Biochemist: The target is a bacterial ThiS family protein: MSTVAFTDHLRDHAPDEPVEVAGATVAEALSAALAGRDRLRSYVFDEQGRLRRHVAVFVDGKLIADRVALSDPITPASELFVMQALSGG

The starting nanobody, numbered sequentially along its chain, is: QVQLQESGGGLVQAGGSLRLSCAASGFTSSDYLDGWYRQAPGKEREFVAWILNSRRTFYADSVKGRFTISRDNAKNTVYLQMNSLKPEDTAVYYCARYILTEEGFFEYWGQGTQVTVSS

This is the structural model for those sequences.
Amino acid sequence: MSTVAFTDHLRDHAPDEPVEVAGATVAEALSAALAGRDRLRSYVFDEQGRLRRHVAVFVDGKLIADRVALSDPITPASELFVMQALSGG
Amino acid sequence: QVQLQESGGGLVQAGGSLRLSCAASGFTSSDYLDGWYRQAPGKEREFVAWILNSRRTFYADSVKGRFTISRDNAKNTVYLQMNSLKPEDTAVYYCARYILTEEGFFEYWGQGTQVTVSS
């Protein structure tokens, strides 16, 4: 099982522990991790299902290459990290 | 002009310790992720550690318990304390800063500092 962890910038909507997921691509992993978490999904994806510009996704410490299709491959040992900028006013 | 400048690399015997520094200058964003990566000869650059603005830290499994990342905001400097060093830790160590802006996500890299661990 791969894992997906979210930054504390996603605070009230993200699980404290990494979420264990199955999948062969970033798209599949994020879909599984966000299942049942509609508010968290809205902070990660826009209404058209696109990754928001202020959200970064890493696989094993490397930024993903395909932000559109989220097609970057993952393995059962992969650790995904989702980061969102927190705009302070 | 943004810049990341590593220092503190060198030659050290196995079991020893070394502290790397990364001085950041020219950055205006307050939302960033700082980290250390390393690249051994013939291998891909690999993640070592991250530190968030909240001071939460993340480590690669191979360094957990031996390495500590920290930040001194007054000096705008990120550190990597490396203890119980092994020959397998021999690599060029790179400082990285990831910045989130309204226009996107950007990555910046230092020039690297060599760490050599002898048996």

All structures and binding changes here are computed predictions, unconfirmed by measurement.

The first mutant is Y32H/F58R. The binder's Tyr32, in CDR1, grazes target Met83, and its Phe58, in CDR2, rests on target Phe81. Does this pair impair binding?

Structural biologist: Yes, predicted binding is impaired, so the starting design remains the current lead. The mutant has no reliable modelled pose, so contacts cannot explain the loss.

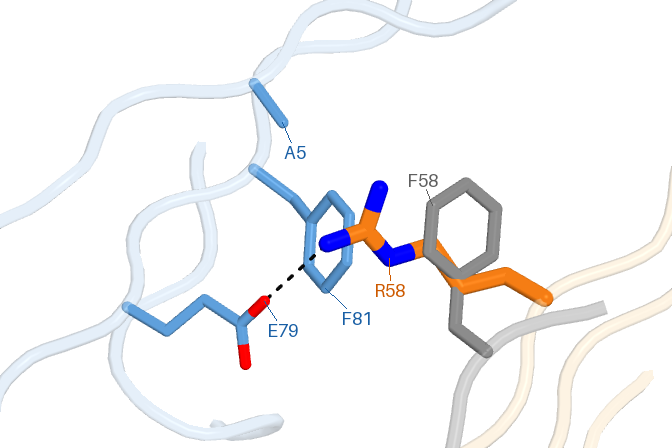
Binder mutation F58R, with the old side chain in gray, the new one in orange, and target Ala5, Glu79 and Phe81 in blue. Only one of the repeated predictions is pictured each time, with dashes for its possible hydrogen bonds; the text counts only contacts that most of the models share.

Biochemist: In CDR3, Thr101 brushes target His54, while Phe105 lies against target Ala56, Phe58 and Leu63. After T101D/F105V, does binding go down?

Structural biologist: No, predicted binding goes up sharply, and this becomes the current lead. Asp101 still only brushes His54. Val105 sits against target His54, Ala56 and Leu63, and binder Leu100 gains contact with Ala56. Compact valine may fit this patch better than a ring, though the two mutations' effects aren't separated.

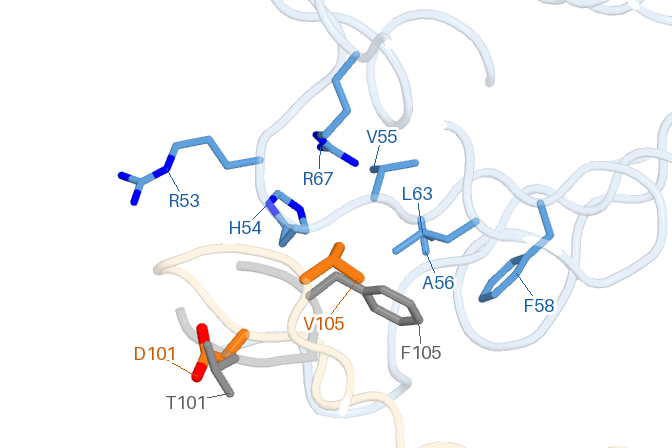
T101D/F105V beside target His54, Ala56, Phe58 and Leu63.

Biochemist: Glu102 in CDR3 makes only glancing contact with target Arg53 and His54. Is E102D likely to gain or lose affinity?

Structural biologist: Likely neither; predicted affinity holds, and the current lead stays. Asp102 makes a backbone hydrogen bond to Arg53, but shortening a loosely engaged side chain while keeping its charge seems to matter little.

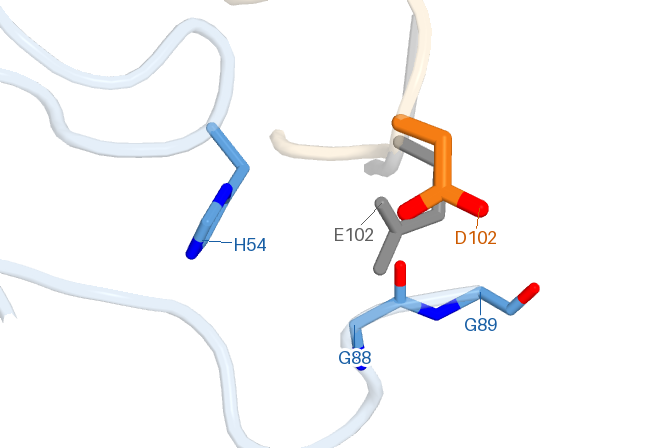
E102D with target His54, Gly88 and Gly89.

Biochemist: Binder Val105 nestles against target His54, Ala56 and Leu63. What happens to binding with V105A?

Structural biologist: It gets much weaker in the prediction, so valine stays. Alanine barely reaches Ala56, and binder Asp31 loses its packing and hydrogen bond with target Ser87. Removing two methyl groups probably leaves the patch underfilled.

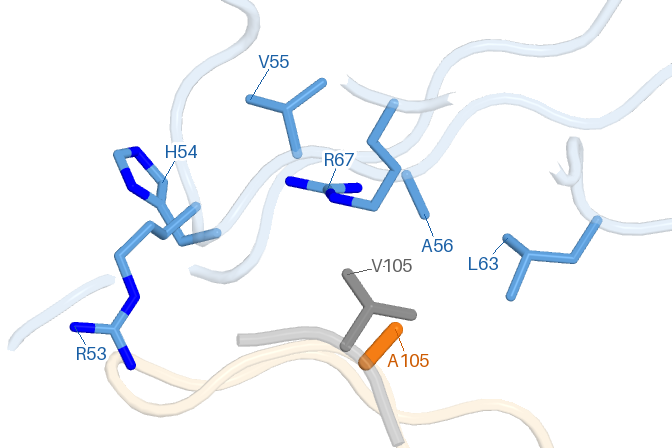
V105A among target His54, Ala56 and Leu63.

Biochemist: Leu100 in CDR3 contacts target Ala56, Met83, Gln84 and Ala85. True or false: L100M changes binding very little compared with the current lead.

Structural biologist: False; predicted binding improves, and L100M joins the current lead. Met100 keeps Ala56, Met83 and Ala85 but not Gln84, and binder Asp31 loses its hydrogen bond to the target's Ser87 backbone. Those contacts don't explain the gain. Perhaps flexible, unbranched methionine follows this nonpolar surface more comfortably.

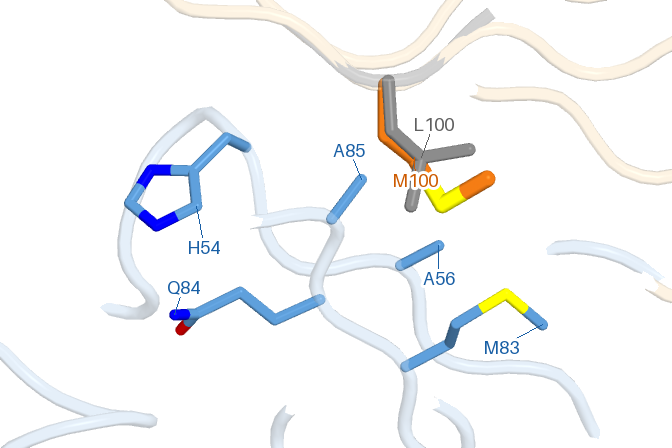
L100M with target Ala56, Met83, Gln84 and Ala85.

Biochemist: Asp31 in CDR1 leans on target Ala85, and Asn53 in CDR2 skims target Asp8. Does D31N/N53R impair binding?

Structural biologist: No; predicted binding is left intact, and the current lead is unchanged. Asn31 keeps the Ala85 contact, while the binder's new Arg53 just reaches target His9. Binder Phe58 picks up target Thr7, but binder Ser54 loses its hydrogen bond to Asp8, and these changes may offset each other.

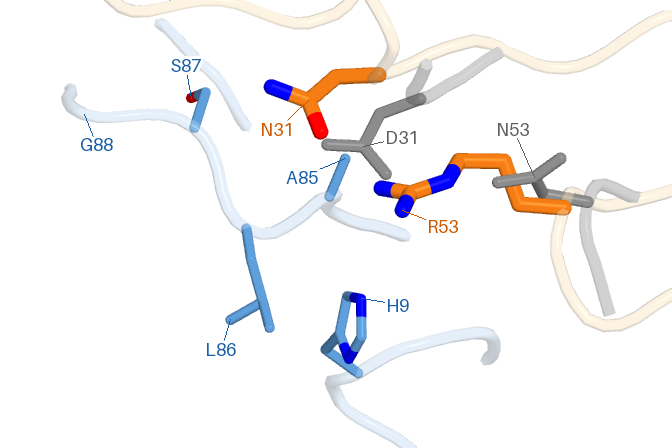
D31N/N53R with target His9, Ala85, Leu86 and Ser87.

Biochemist: Take D31N/E102W. Binder Asp31 touches target Ala85, and binder Glu102 hardly meets target Arg53 and Gly89. Does binding go down?

Structural biologist: No, it stays level in the prediction, and neither mutation is kept. Asn31 contacts target Ala85 and Leu86 and hydrogen-bonds to the Ser87 backbone. Trp102 lies on target His54 and Leu86, and binder Met100 adds target Gln84. The extra contacts bring no evident benefit, possibly because several involve the target's tail, which may be mobile.

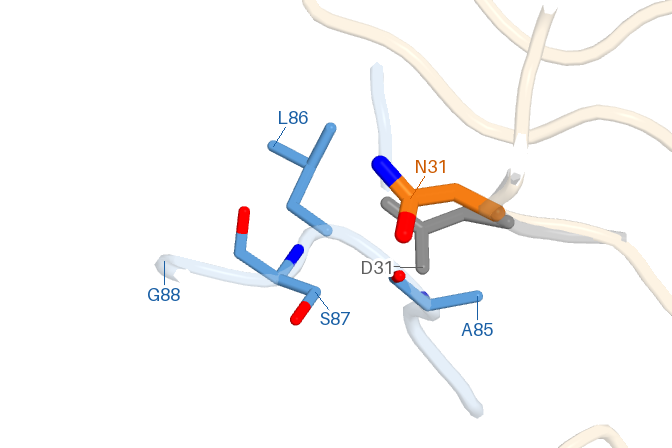
D31N beside target Ala85, Leu86 and Ser87.

Biochemist: Arg56 in CDR2 sits near the like charge of target Arg11, and binder Val105 meets target His54, Ala56 and Leu63. Assess whether R56E/V105S gains or loses affinity.

Structural biologist: It is predicted to lose a great deal, so the current lead stands. Glu56 forms a salt bridge with Arg11, but Ser105 gives up valine's packing and only grazes target Arg53 and Arg67. A small polar residue on that largely nonpolar patch probably costs more than the charge pair returns.

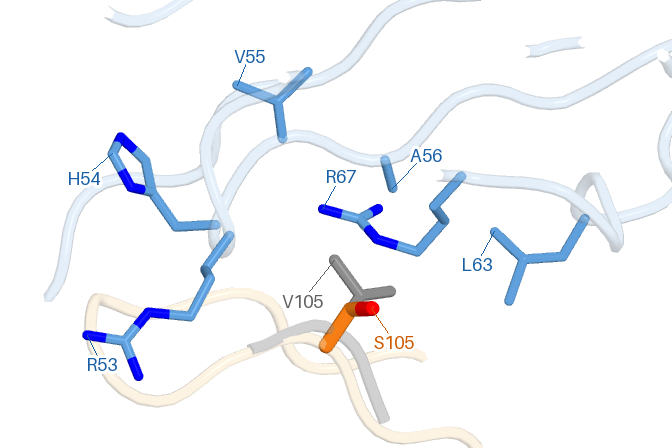
V105S with target Arg53, His54, Ala56, Leu63 and Arg67.

Biochemist: Binder Asp31 rests on target Ala85, and Glu103 in CDR3 has a backbone hydrogen bond to target Arg53. What happens if we go with D31L/E103D?

Structural biologist: Nothing really; computed binding is roughly unchanged, and the pair is not adopted. Leu31 contacts target Ala85 and Leu86, while Asp103 loses the hydrogen bond and only skims Arg53. A small gain may cancel a small loss, or neither may matter much.

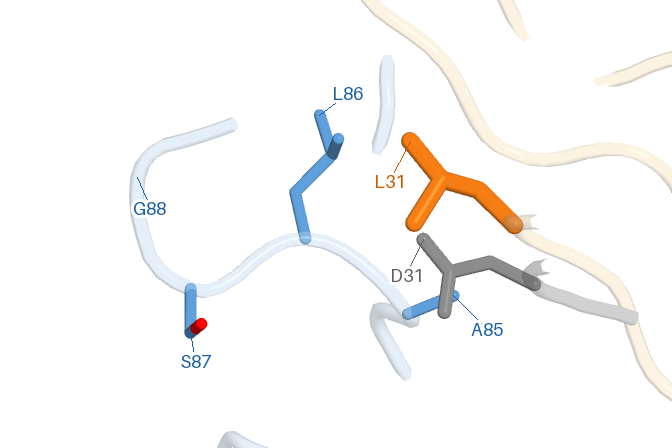
D31L beside target Ala85 and Leu86.

Biochemist: Gly104 in CDR3 lightly touches target Arg53 and His54. True or false: G104R changes binding very little.

Structural biologist: False; predicted binding deteriorates badly, so glycine stays. Arg104 barely meets Arg53, and neighbouring binder Val105 loses its packing against His54. The loop may need glycine's small size or backbone freedom to seat the valine, and a positive charge near target Arg53 could add repulsion.

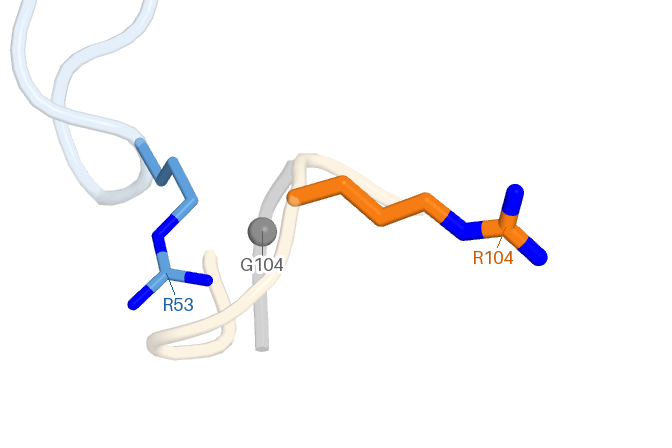
G104R next to target Arg53.

Biochemist: Leu52 in CDR2 lies against target Asp8 and Met83, and binder Glu103 has that backbone bond to target Arg53. Does L52S/E103W impair binding?

Structural biologist: Yes, modelled binding is impaired, and the current lead holds. Ser52 only brushes Asp8 and Trp103 only brushes Arg53, although binder Glu107 gains contact with target Leu63. Losing leucine's nonpolar bulk, the hydrogen bond, or both could be responsible.

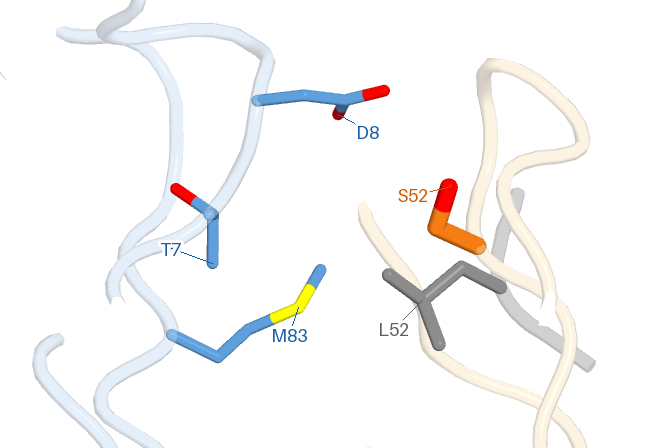
L52S with target Thr7, Asp8 and Met83.

Biochemist: Ser30 in CDR1 has no consistent target contact, while Tyr98 in CDR3 presses on target Phe58 and Leu63. After S30N/Y98Q, does binding go down?

Structural biologist: Yes, predicted binding goes down steeply, so both are dropped. Asn30 also finds no stable partner. Gln98 keeps target Phe58 but loses Leu63, and binder Met100 comes off target Met83. The likelier cause is replacing an aromatic ring with a polar amide over hydrophobic residues, though Y98Q isn't tested alone.

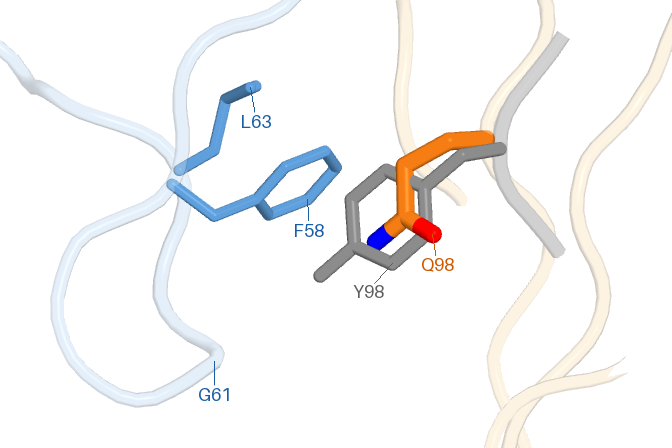
Y98Q with target Phe58, Gly61 and Leu63.

Biochemist: Binder Met100 spans target Ala56, Met83 and Ala85. Is M100V likely to gain or lose affinity?

Structural biologist: It is expected to lose affinity, so methionine stays. Val100 contacts target His54, Met83 and Ala85 but misses Ala56, and binder Val105 loses His54. Elsewhere, binder Leu52 trades target Asp8 for Phe81, and binder Asp31 gains hydrogen bonds to the target backbone at Leu86 and Ser87. With methionine ahead of both leucine and valine, reach and flexibility seem useful here.

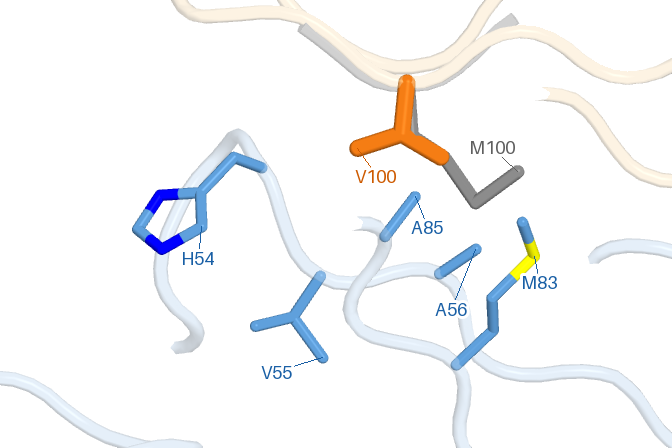
M100V among target His54, Ala56, Met83 and Ala85.

Biochemist: The binder's Phe58 rests on target Phe81. What happens to binding with F58H?

Structural biologist: It's roughly unchanged in the prediction, and the current lead keeps phenylalanine. Histidine rests on Phe81 too, which suggests that a smaller, more polar ring can do the same job.

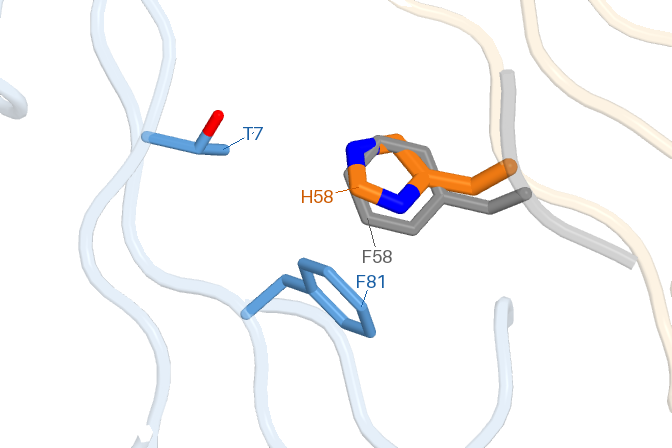
F58H beside target Thr7 and Phe81.

Biochemist: In CDR2, Ser54 hydrogen-bonds to target Asp8, and Arg56 lies near target Arg11. True or false: S54D/R56Y changes binding very little.

Structural biologist: False; computed binding deteriorates, and the pair is set aside. Asp54 has no lasting target contact, and Tyr56 only grazes Arg11. Binder Asn53 now hydrogen-bonds to Asp8 and binder Glu102 gains a backbone bond to target Arg53, but binder Val105 loses target His54. Replacing a hydrogen-bond donor with a negative charge near Asp8 is a plausible cause.

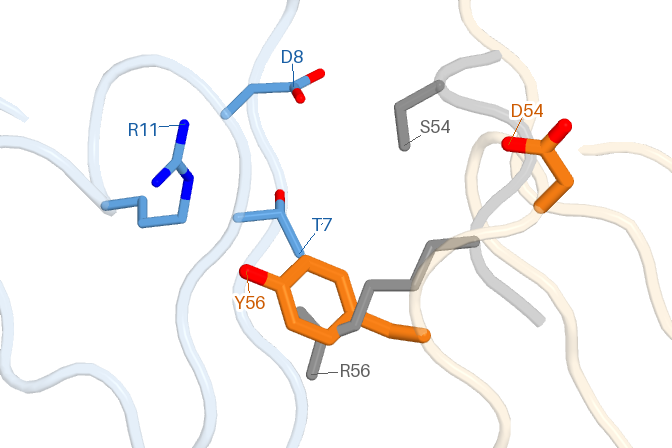
S54D/R56Y with target Thr7, Asp8 and Arg11.

Biochemist: Binder Asp31 touches target Ala85, and binder Val105 covers target His54, Ala56 and Leu63. Does D31L/V105L impair binding?

Structural biologist: Yes, predicted binding is severely impaired, so the current lead stays. Leu31 contacts target Ala85 and Leu86. Leu105 keeps Ala56 and Leu63 but loses His54, and binder Leu52 loses target Asp8. Since D31L is tolerated alongside E103D, suspicion falls on leucine's shape at 105.

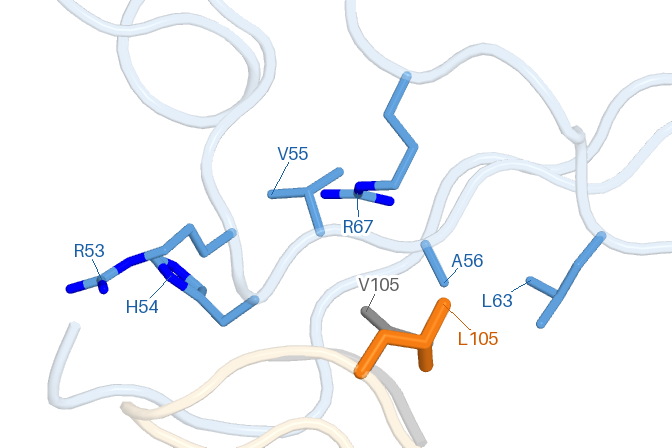
V105L with target His54, Ala56 and Leu63.

Biochemist: In CDR2, Trp50 lies across target Phe58, Gly61 and Phe81, and Asn53 skims target Asp8. After W50S/N53K, does binding go down?

Structural biologist: Yes, it drops greatly in the prediction, and neither mutation is kept. Ser50 barely reaches Gly61, and Lys53 has no stable target contact. Binder Ser54 loses its bond to Asp8, though binder Glu102 gains a backbone bond to target Arg53. Serine cannot cover two phenylalanines as tryptophan's broad ring does, which probably accounts for much of the loss.

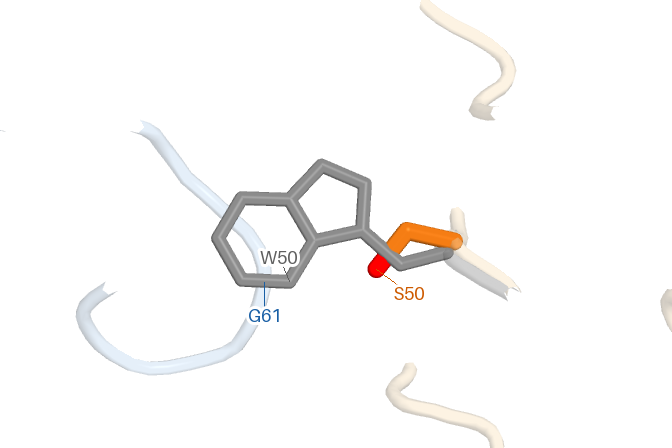
W50S near target Gly61, with the old binder laid onto the new pose.

Biochemist: Now consider V105L alone, replacing the binder valine that contacts target His54, Ala56 and Leu63. Does it gain or lose affinity?

Structural biologist: It is predicted to lose heavily, so valine stays. Leu105 retains only Ala56 and Leu63, and the pose shifts. Binder Tyr98 and Met100 lose target Leu63 and Met83, respectively. Binder Asp31 gains a hydrogen bond to target His9, and binder Phe47 and Leu52 pick up target Asp60 and Phe81, without making up the loss. Hydrophobicity alone seems insufficient here: the longer side chain may displace its neighbours.

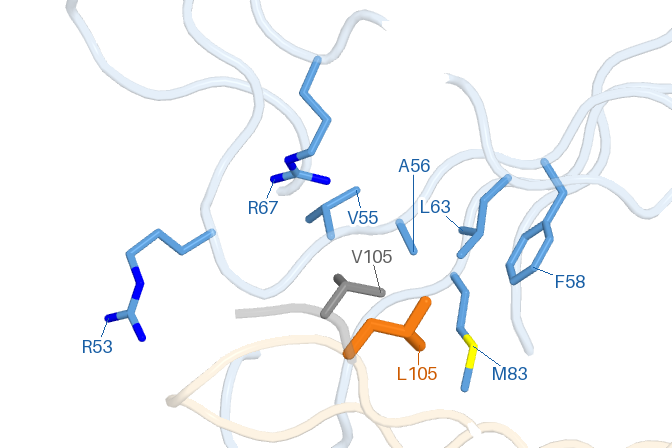
V105L with target Ala56, Phe58, Leu63 and Met83.

Biochemist: Which design is best overall?

Structural biologist: The one carrying L100M/T101D/F105V: QVQLQESGGGLVQAGGSLRLSCAASGFTSSDYLDGWYRQAPGKEREFVAWILNSRRTFYADSVKGRFTISRDNAKNTVYLQMNSLKPEDTAVYYCARYIMDEEGVFEYWGQGTQVTVSS

It is predicted to bind far better than the starting nanobody, with moderate confidence in the modelled interface.

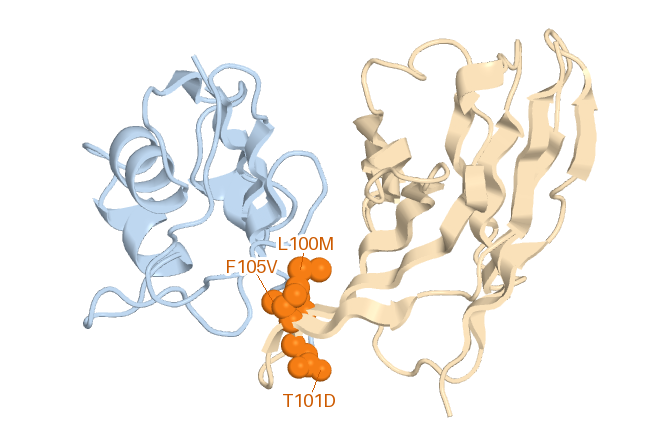
The whole final complex, with the target in pale blue, the binder in pale orange, and the L100M/T101D/F105V side chains as orange spheres.

Biochemist: What does this target want from a binder?

Structural biologist: The predictions favor closely fitted, nonpolar cover over the target's strand residues Ala56, Phe58, Phe81 and Met83, plus nearby His54 and Leu63. In the binder's CDR3, that means compact, branched valine at 105, flexible methionine at 100 and glycine at 104. Paired mutations also suggest keeping the aromatic Trp50 and Tyr98, the nonpolar Leu52, and Ser54 as a hydrogen-bond donor to target Asp8. Binder position 58 accepts phenylalanine or histidine.

In the framework, Tyr37 and Phe47 meet target Gly61, and Glu44 forms a salt bridge with target Lys62, but their importance is untested, as is the separate contribution of binder Asp101.

The predictions favor avoiding smaller, larger or polar replacements at binder position 105, arginine at 104, and swaps of the central aromatics for polar side chains. Extra contacts at binder positions 31 and 102 bring no clear predicted gain, and a new salt bridge to target Arg11 does not appear to compensate for lost central packing.